# Side-chain swaps in a minibinder against a Coat F domain protein

The target was a Coat F domain protein from the Terrabacteria group.

Target sequence: MNIKLTQKERMLLQDQKSHEELCVKKYTEAANKAQDPQLKQIFQKIGQHEQQHLNTINQILGGQVPQMNSGQQSQSQGQGNQQSGSQSNQGMKMMQSGGTPASYNQKDKELCDDLLMTEKYVSGTYDITIFECVDCNLRDTLNHIQKEEQQHGEEIFNYMYNQGMYTPQ

Starting binder sequence: GLSYSERERLKEYKAFLKFLEGNPKPVEADKFLSGIAKRLKRKGVSFDQTESHMHLLARAFAAHRVARLLAQ

Folding the sequences together gives this model.
């Protein structure tokens, strides 16, 4: 679908492009550094999603916005339900096993902390940018990307919680 | 009065807001935010309350970044 960006929309999308480039770089490097194979897979998967976001933003900057009415992202979320079912059981186990020190690699925790913070920041920039857009298809596209950034944050949080990396109040 | 933890968190929040006046790049702000958590942990300040405030500071940075772009 063809789109002519306003000057403001172009400027903000160029900034979002830089955030996605940073995300691709950070997840690639984190996947290489992570010690736990499960964490490597999480970072690799998210890195691929961040590359898709970068590609989508480049398409928009080139004058084309994807049509998101039936979204392949909705189909991907359908498979996420199976992963969510496992998370609820693991979360209860970690809360009930207090008194035993959690065993995890400290460097892996530092990677998680850094990337979770990155997801919070990037999600914030999408939220603000969406309100500055005119075209409804552009807004819908950025909304889908922001939802995926929150899902990346959830995946990292759930991993941290199940590993005992999260410090309860 | 403010507790010790509240005073130490407030110092970091003020430092971060002043840091934003220098119009930092995202990688510089990310490093600064990560540094806040380490400094507070070293001072014995609660991690959970620090995490919630770190989230709010990340959103403040996002808003500051967009505001700067719009002012150009």

All structures and effects on binding were a model's predictions, not measurements.

## Trial 1: D30->Y and K41->M

In the starting binder, D30 formed a salt bridge with target K26 but lay near the like-charged D114, while binder K41 had no steady partner. In the predictions, D30->Y with K41->M appeared to boost binding, and both swaps were carried forward.

Y30 lay against target L22, K26, T118 and Y121, hydrogen-bonding to K26 and T118, whereas M41 only grazed target D113. Broader packing and relief of charge repulsion plausibly helped, although neither swap was tested alone.

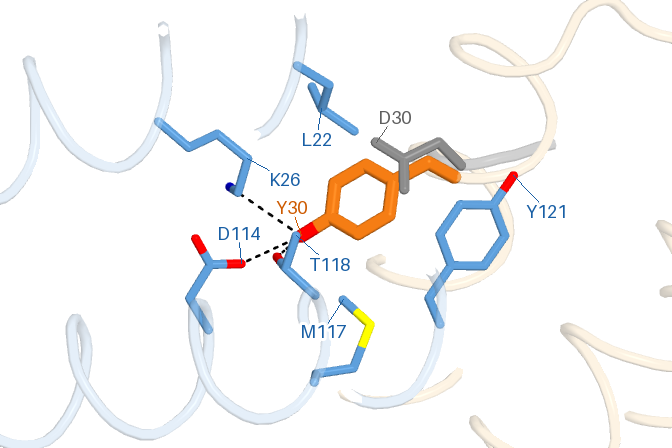
D30->Y, with the old binder overlaid on the new pose, the old side chain gray, the new one orange, and target residues including K26, D114 and T118 blue. Here and below, any dashes link polar atoms that lie close in one sampled model; only those that persist from model to model count as bonds in the text.

## Trial 2: A29->V and A58->Y

Binder A29, which skimmed target Y121, became valine, and A58, which rested on that ring, became tyrosine. The double swap sharply reduced predicted affinity and was dropped.

The binder could not be placed with confidence, leaving no new contacts to interpret. Crowding around target Y121 was one possible cause.

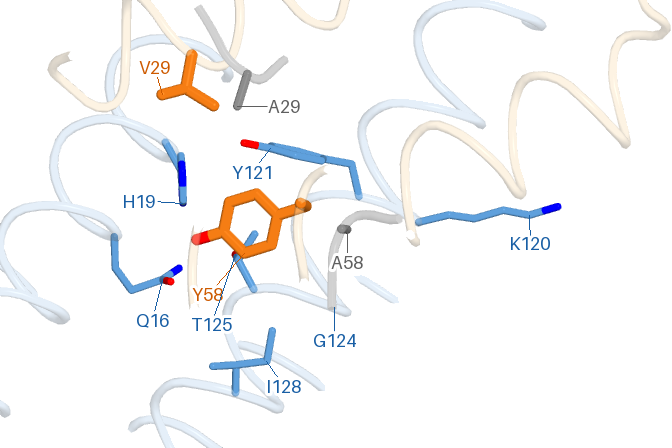
A58->Y and A29->V, with target residues including H19, Y121 and G124.

## Trial 3: F47->Y and A63->S

Binder F47 touched target D113, L116 and Y166, while binder A63 scarcely reached target I128. After F47->Y and A63->S, the binder showed a loss in computed affinity relative to the best design so far, and neither was kept.

Y47 hydrogen-bonded to the backbone of target D113 and met M117, but left L116 and Y166. S63 remained marginal. The new bond may not have repaid the lost packing.

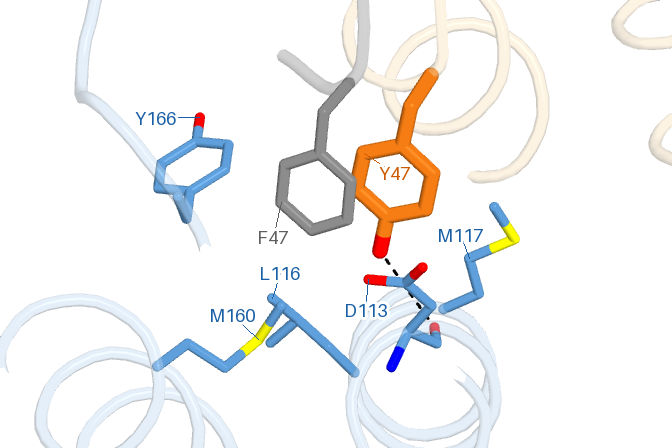
F47->Y among target D113, L116, M117, M160 and Y166.

## Trial 4: Y30->E and F47->I

These swaps removed two binder rings: Y30, which met target L22, K26, T118 and Y121, and F47, which met target D113, L116 and Y166. The variant was predicted to lose affinity and was set aside.

E30 formed a salt bridge with target K26, but lost T118 and brought negative charge back near D114. I47 retained only target Y166. Repulsion, thinner packing or both could have been responsible.

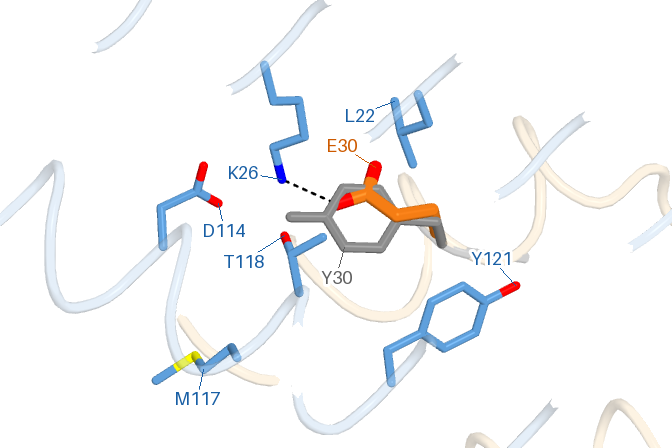
Y30->E, with target residues including L22, K26 and D114.

## Trial 5: A58->W

Binder A58, on helix 3 against target Y121, became tryptophan. With this swap, the binder was expected to bind far less avidly, so alanine stayed.

W58 reached target Y121 and G124, but binder Y30 lost its hydrogen bond to target T118, and binder R59 and A62 parted from target G124 and T125, respectively. The bulky ring probably wedged the helices apart.

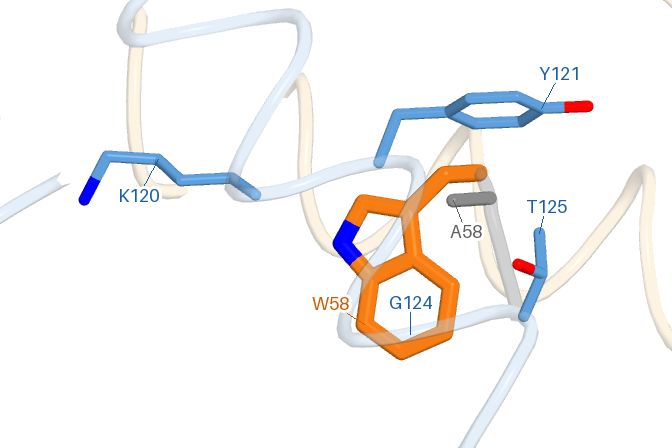
A58->W beside target K120, Y121, G124 and T125.

## Trial 6: F47->Y

This trial added only a hydroxyl to binder F47, the ring contacting target D113, L116 and Y166. In the model, the swap appeared to compromise binding, and it was not retained.

Y47 kept target D113 and L116 but exchanged Y166 for M117. Tyrosine was thus disfavored even without A63->S, perhaps because a polar tip suited this largely hydrophobic patch poorly.

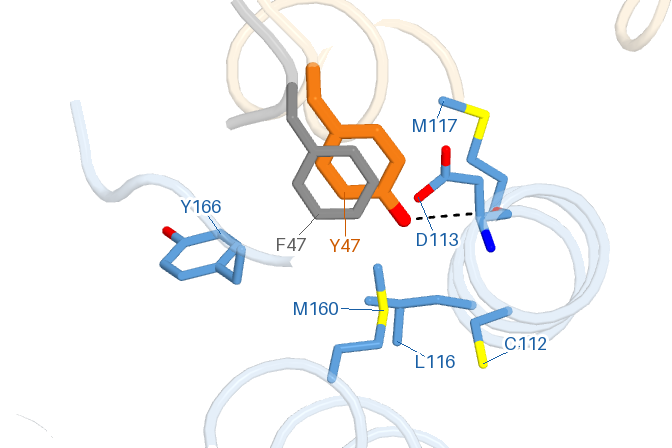
F47->Y, with target residues including D113, L116, M117 and Y166.

## Trial 7: A58->G

Glycine removed the methyl group with which binder A58 touched target Y121. The swap greatly enhanced predicted affinity and joined the best design so far.

G58 itself only brushed target Y121, G124 and T125, but binder H55 gained contacts with target S123 and G124 and a hydrogen bond to D127. Glycine usually costs helix stability, yet here it probably allowed a closer approach, consistent with the poor showing of both variants bearing large rings at this position.

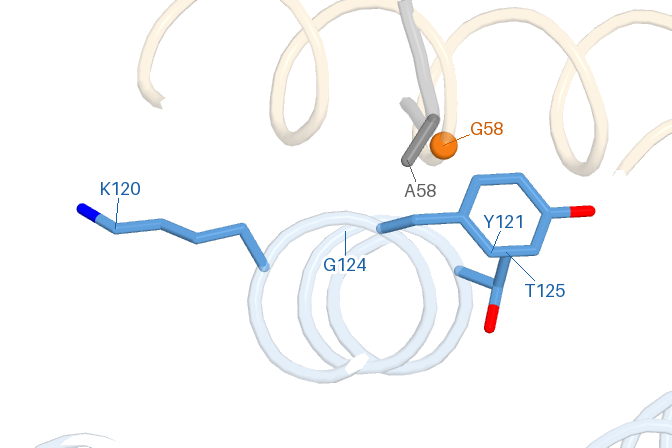
A58->G opposite target K120, Y121, G124 and T125.

## Trial 8: D48->I and F61->N

Binder D48 hydrogen-bonded to target Y166, and binder F61 leaned on target H19. After D48->I and F61->N, modelled affinity fell far below that of the best design so far, and both were discarded.

I48 touched target Y166 and P168 without the hydrogen bond. N61 left target H19 and hydrogen-bonded to Y121, while binder Y30 lost its packing against target K26. Either swap might have caused the decline.

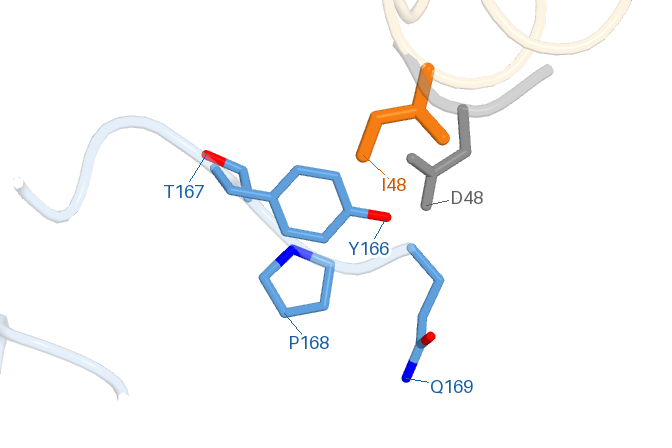
D48->I beside target Y166, T167, P168 and Q169.

## Trial 9: L57->F

Binder L57, in only glancing contact with target Y121, became phenylalanine. The variant was predicted to lose affinity, so leucine remained.

The larger ring still hardly reached target Y121. Elsewhere, target M117 gained binder A37 and E51 as neighbors but lost T50, and binder E51 hydrogen-bonded to target Y166. These mixed changes did not explain the loss.

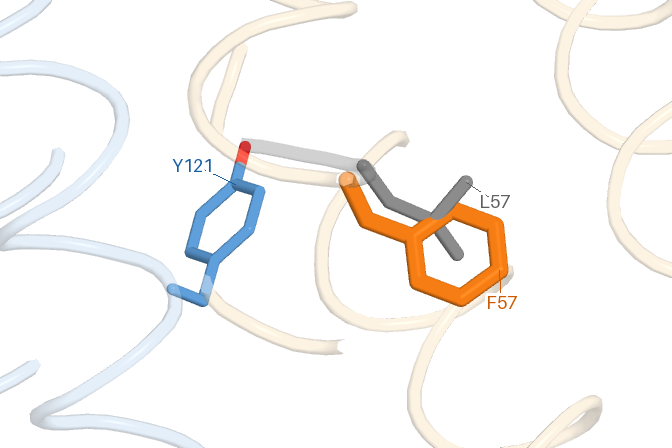
L57->F near target Y121.

## Trial 10: L69->F

Near the binder's C-terminus, L69 lay against target Q7, K8 and M11. With L69->F, the binder was expected to bind much as before, and the swap was not adopted.

F69 met the same residues, suggesting that either hydrophobic side chain could cover this patch.

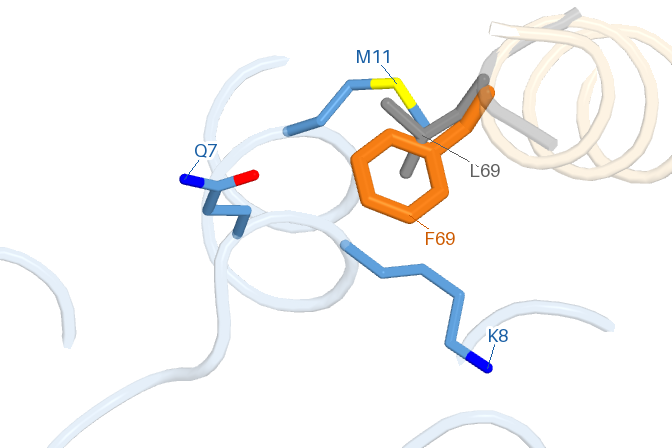
L69->F beside target Q7, K8 and M11.

## Trial 11: L33->A

Binder L33, on helix 2 against target Y121, was shortened to alanine. The swap appeared to boost computed binding and was carried forward.

A33 still touched target Y121, and binder M54 and L57 now settled against that ring too, although binder Y30 lost a hydrogen bond to target D114. The smaller side chain may have let its neighbors close around the target tyrosine.

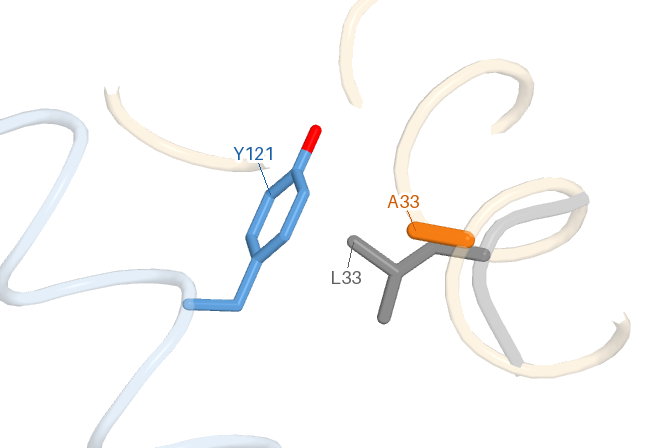
L33->A next to target Y121.

## Trial 12: A33->W and M41->Y

Aromatic residues replaced binder A33 and M41, which touched target Y121 and M117, respectively. The pair greatly reduced predicted affinity and was dropped.

W33 spread over target M117, T118 and Y121, and Y41 kept the M117 contact. However, binder Y30 lost its packing and hydrogen bond with target T118, and binder P26 lost target H19. Added bulk probably displaced established contacts, though neither swap was isolated.

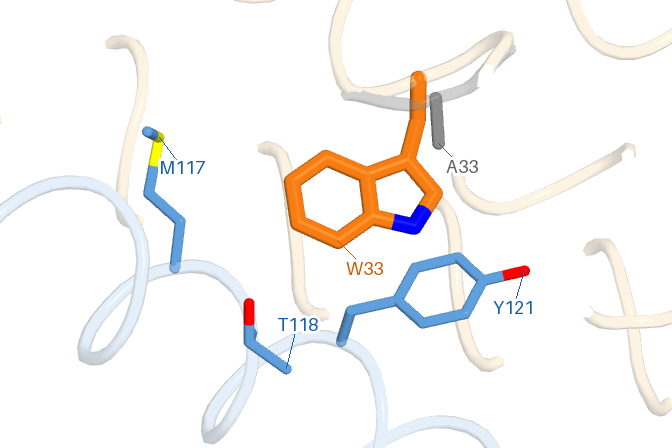
A33->W among target M117, T118 and Y121.

## Trial 13: Y30->H

Binder Y30 contacted target L22 and Y121 and hydrogen-bonded to K26 and T118. After Y30->H, predicted affinity was about level with the best design so far, which kept tyrosine.

H30 preserved contacts with target L22, K26 and Y121 and the hydrogen bond to T118. A smaller polar ring apparently sufficed.

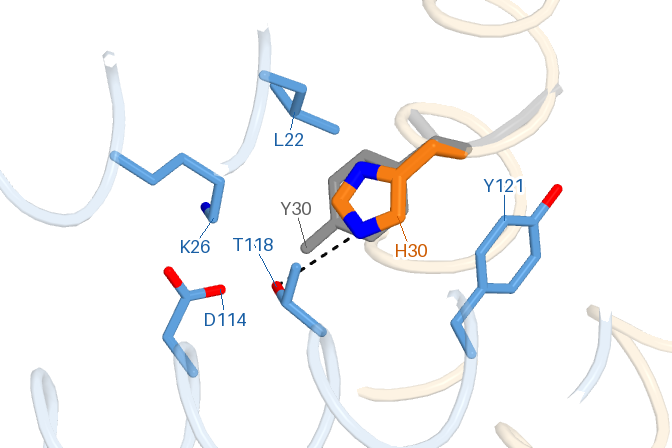
Y30->H among target L22, K26, D114, T118 and Y121.

## Trial 14: M54->I

Isoleucine replaced binder M54, which spanned target M117 and Y121. The variant was predicted to keep roughly the same affinity, and methionine stayed.

I54 held both contacts, although binder H55 lost target G124. Hydrophobic coverage seemed to matter more here than exact shape.

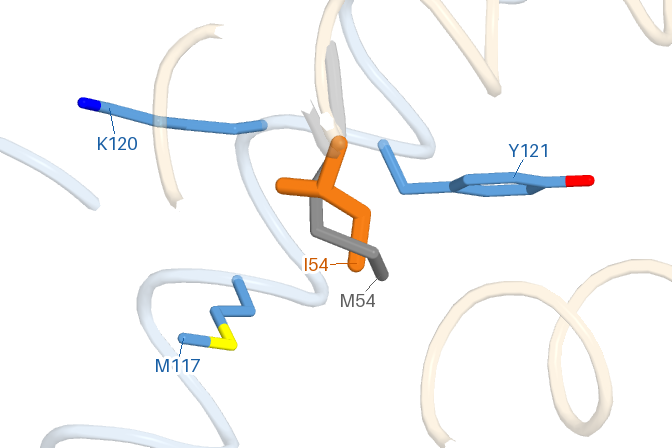
M54->I beside target M117, K120 and Y121.

## Trial 15: R59->M

Binder R59 lay along target G124, D127 and I128 and formed a salt bridge with D127. With R59->M, the binder was expected to bind about as avidly as before, and arginine was retained.

M59 covered the same residues without the salt bridge, suggesting that the charge pair added little net benefit.

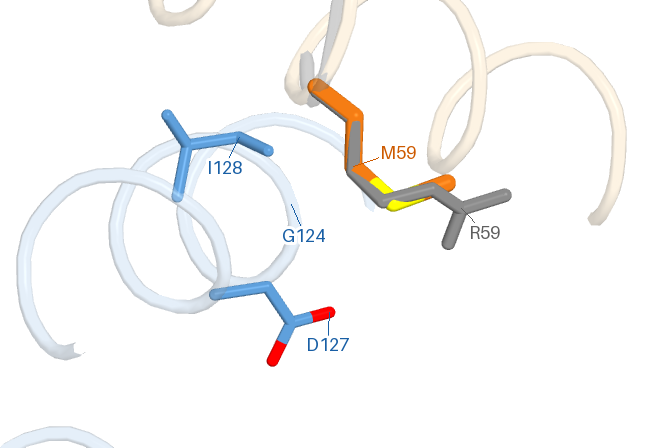
R59->M beside target G124, D127 and I128.

## The final design and the target's preferences

The best design overall carried D30->Y, L33->A, K41->M and A58->G. It ranked far above the start in predicted binding, with a confidently modelled interface.

Final binder sequence: GLSYSERERLKEYKAFLKFLEGNPKPVEAYKFASGIAKRLMRKGVSFDQTESHMHLLGRAFAAHRVARLLAQ

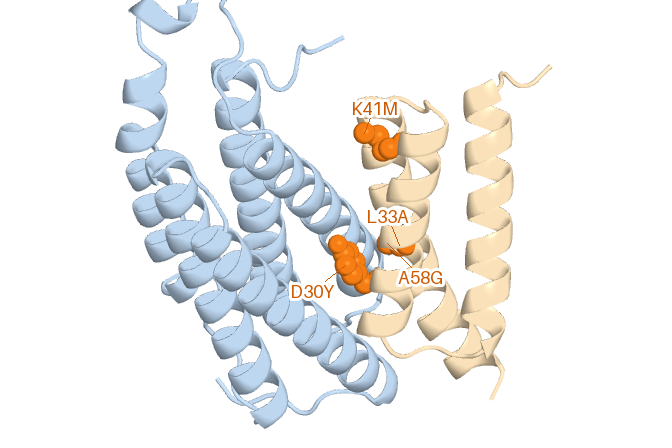
The final complex, with the target pale blue, the binder pale orange and side chains differing from the start shown as orange spheres.

The predictions favored a binder whose helices 2 and 3 fitted closely against the target helix bearing M117, Y121 and G124. This called for small residues facing target Y121: glycine at binder position 58 and alanine at 33. At binder position 30, a ring able to hydrogen-bond to target T118, either tyrosine or histidine, served well, while phenylalanine was preferred at 47.

Binder positions 54 and 69 each accepted another hydrophobic residue, and 59 accepted a long side chain with or without charge. The best design also held methionine at 41, aspartate at 48 and phenylalanine at 61, although their separate contributions were unresolved.

The predictions argued against bulk at binder position 58, tyrosine at 47 and phenylalanine at 57. Paired swaps also cautioned, less directly, against an acid at 30, a large ring at 33, and replacing D48 and F61 together. Around target Y121, leaving room for neighboring contacts was favored over enlarging a side chain.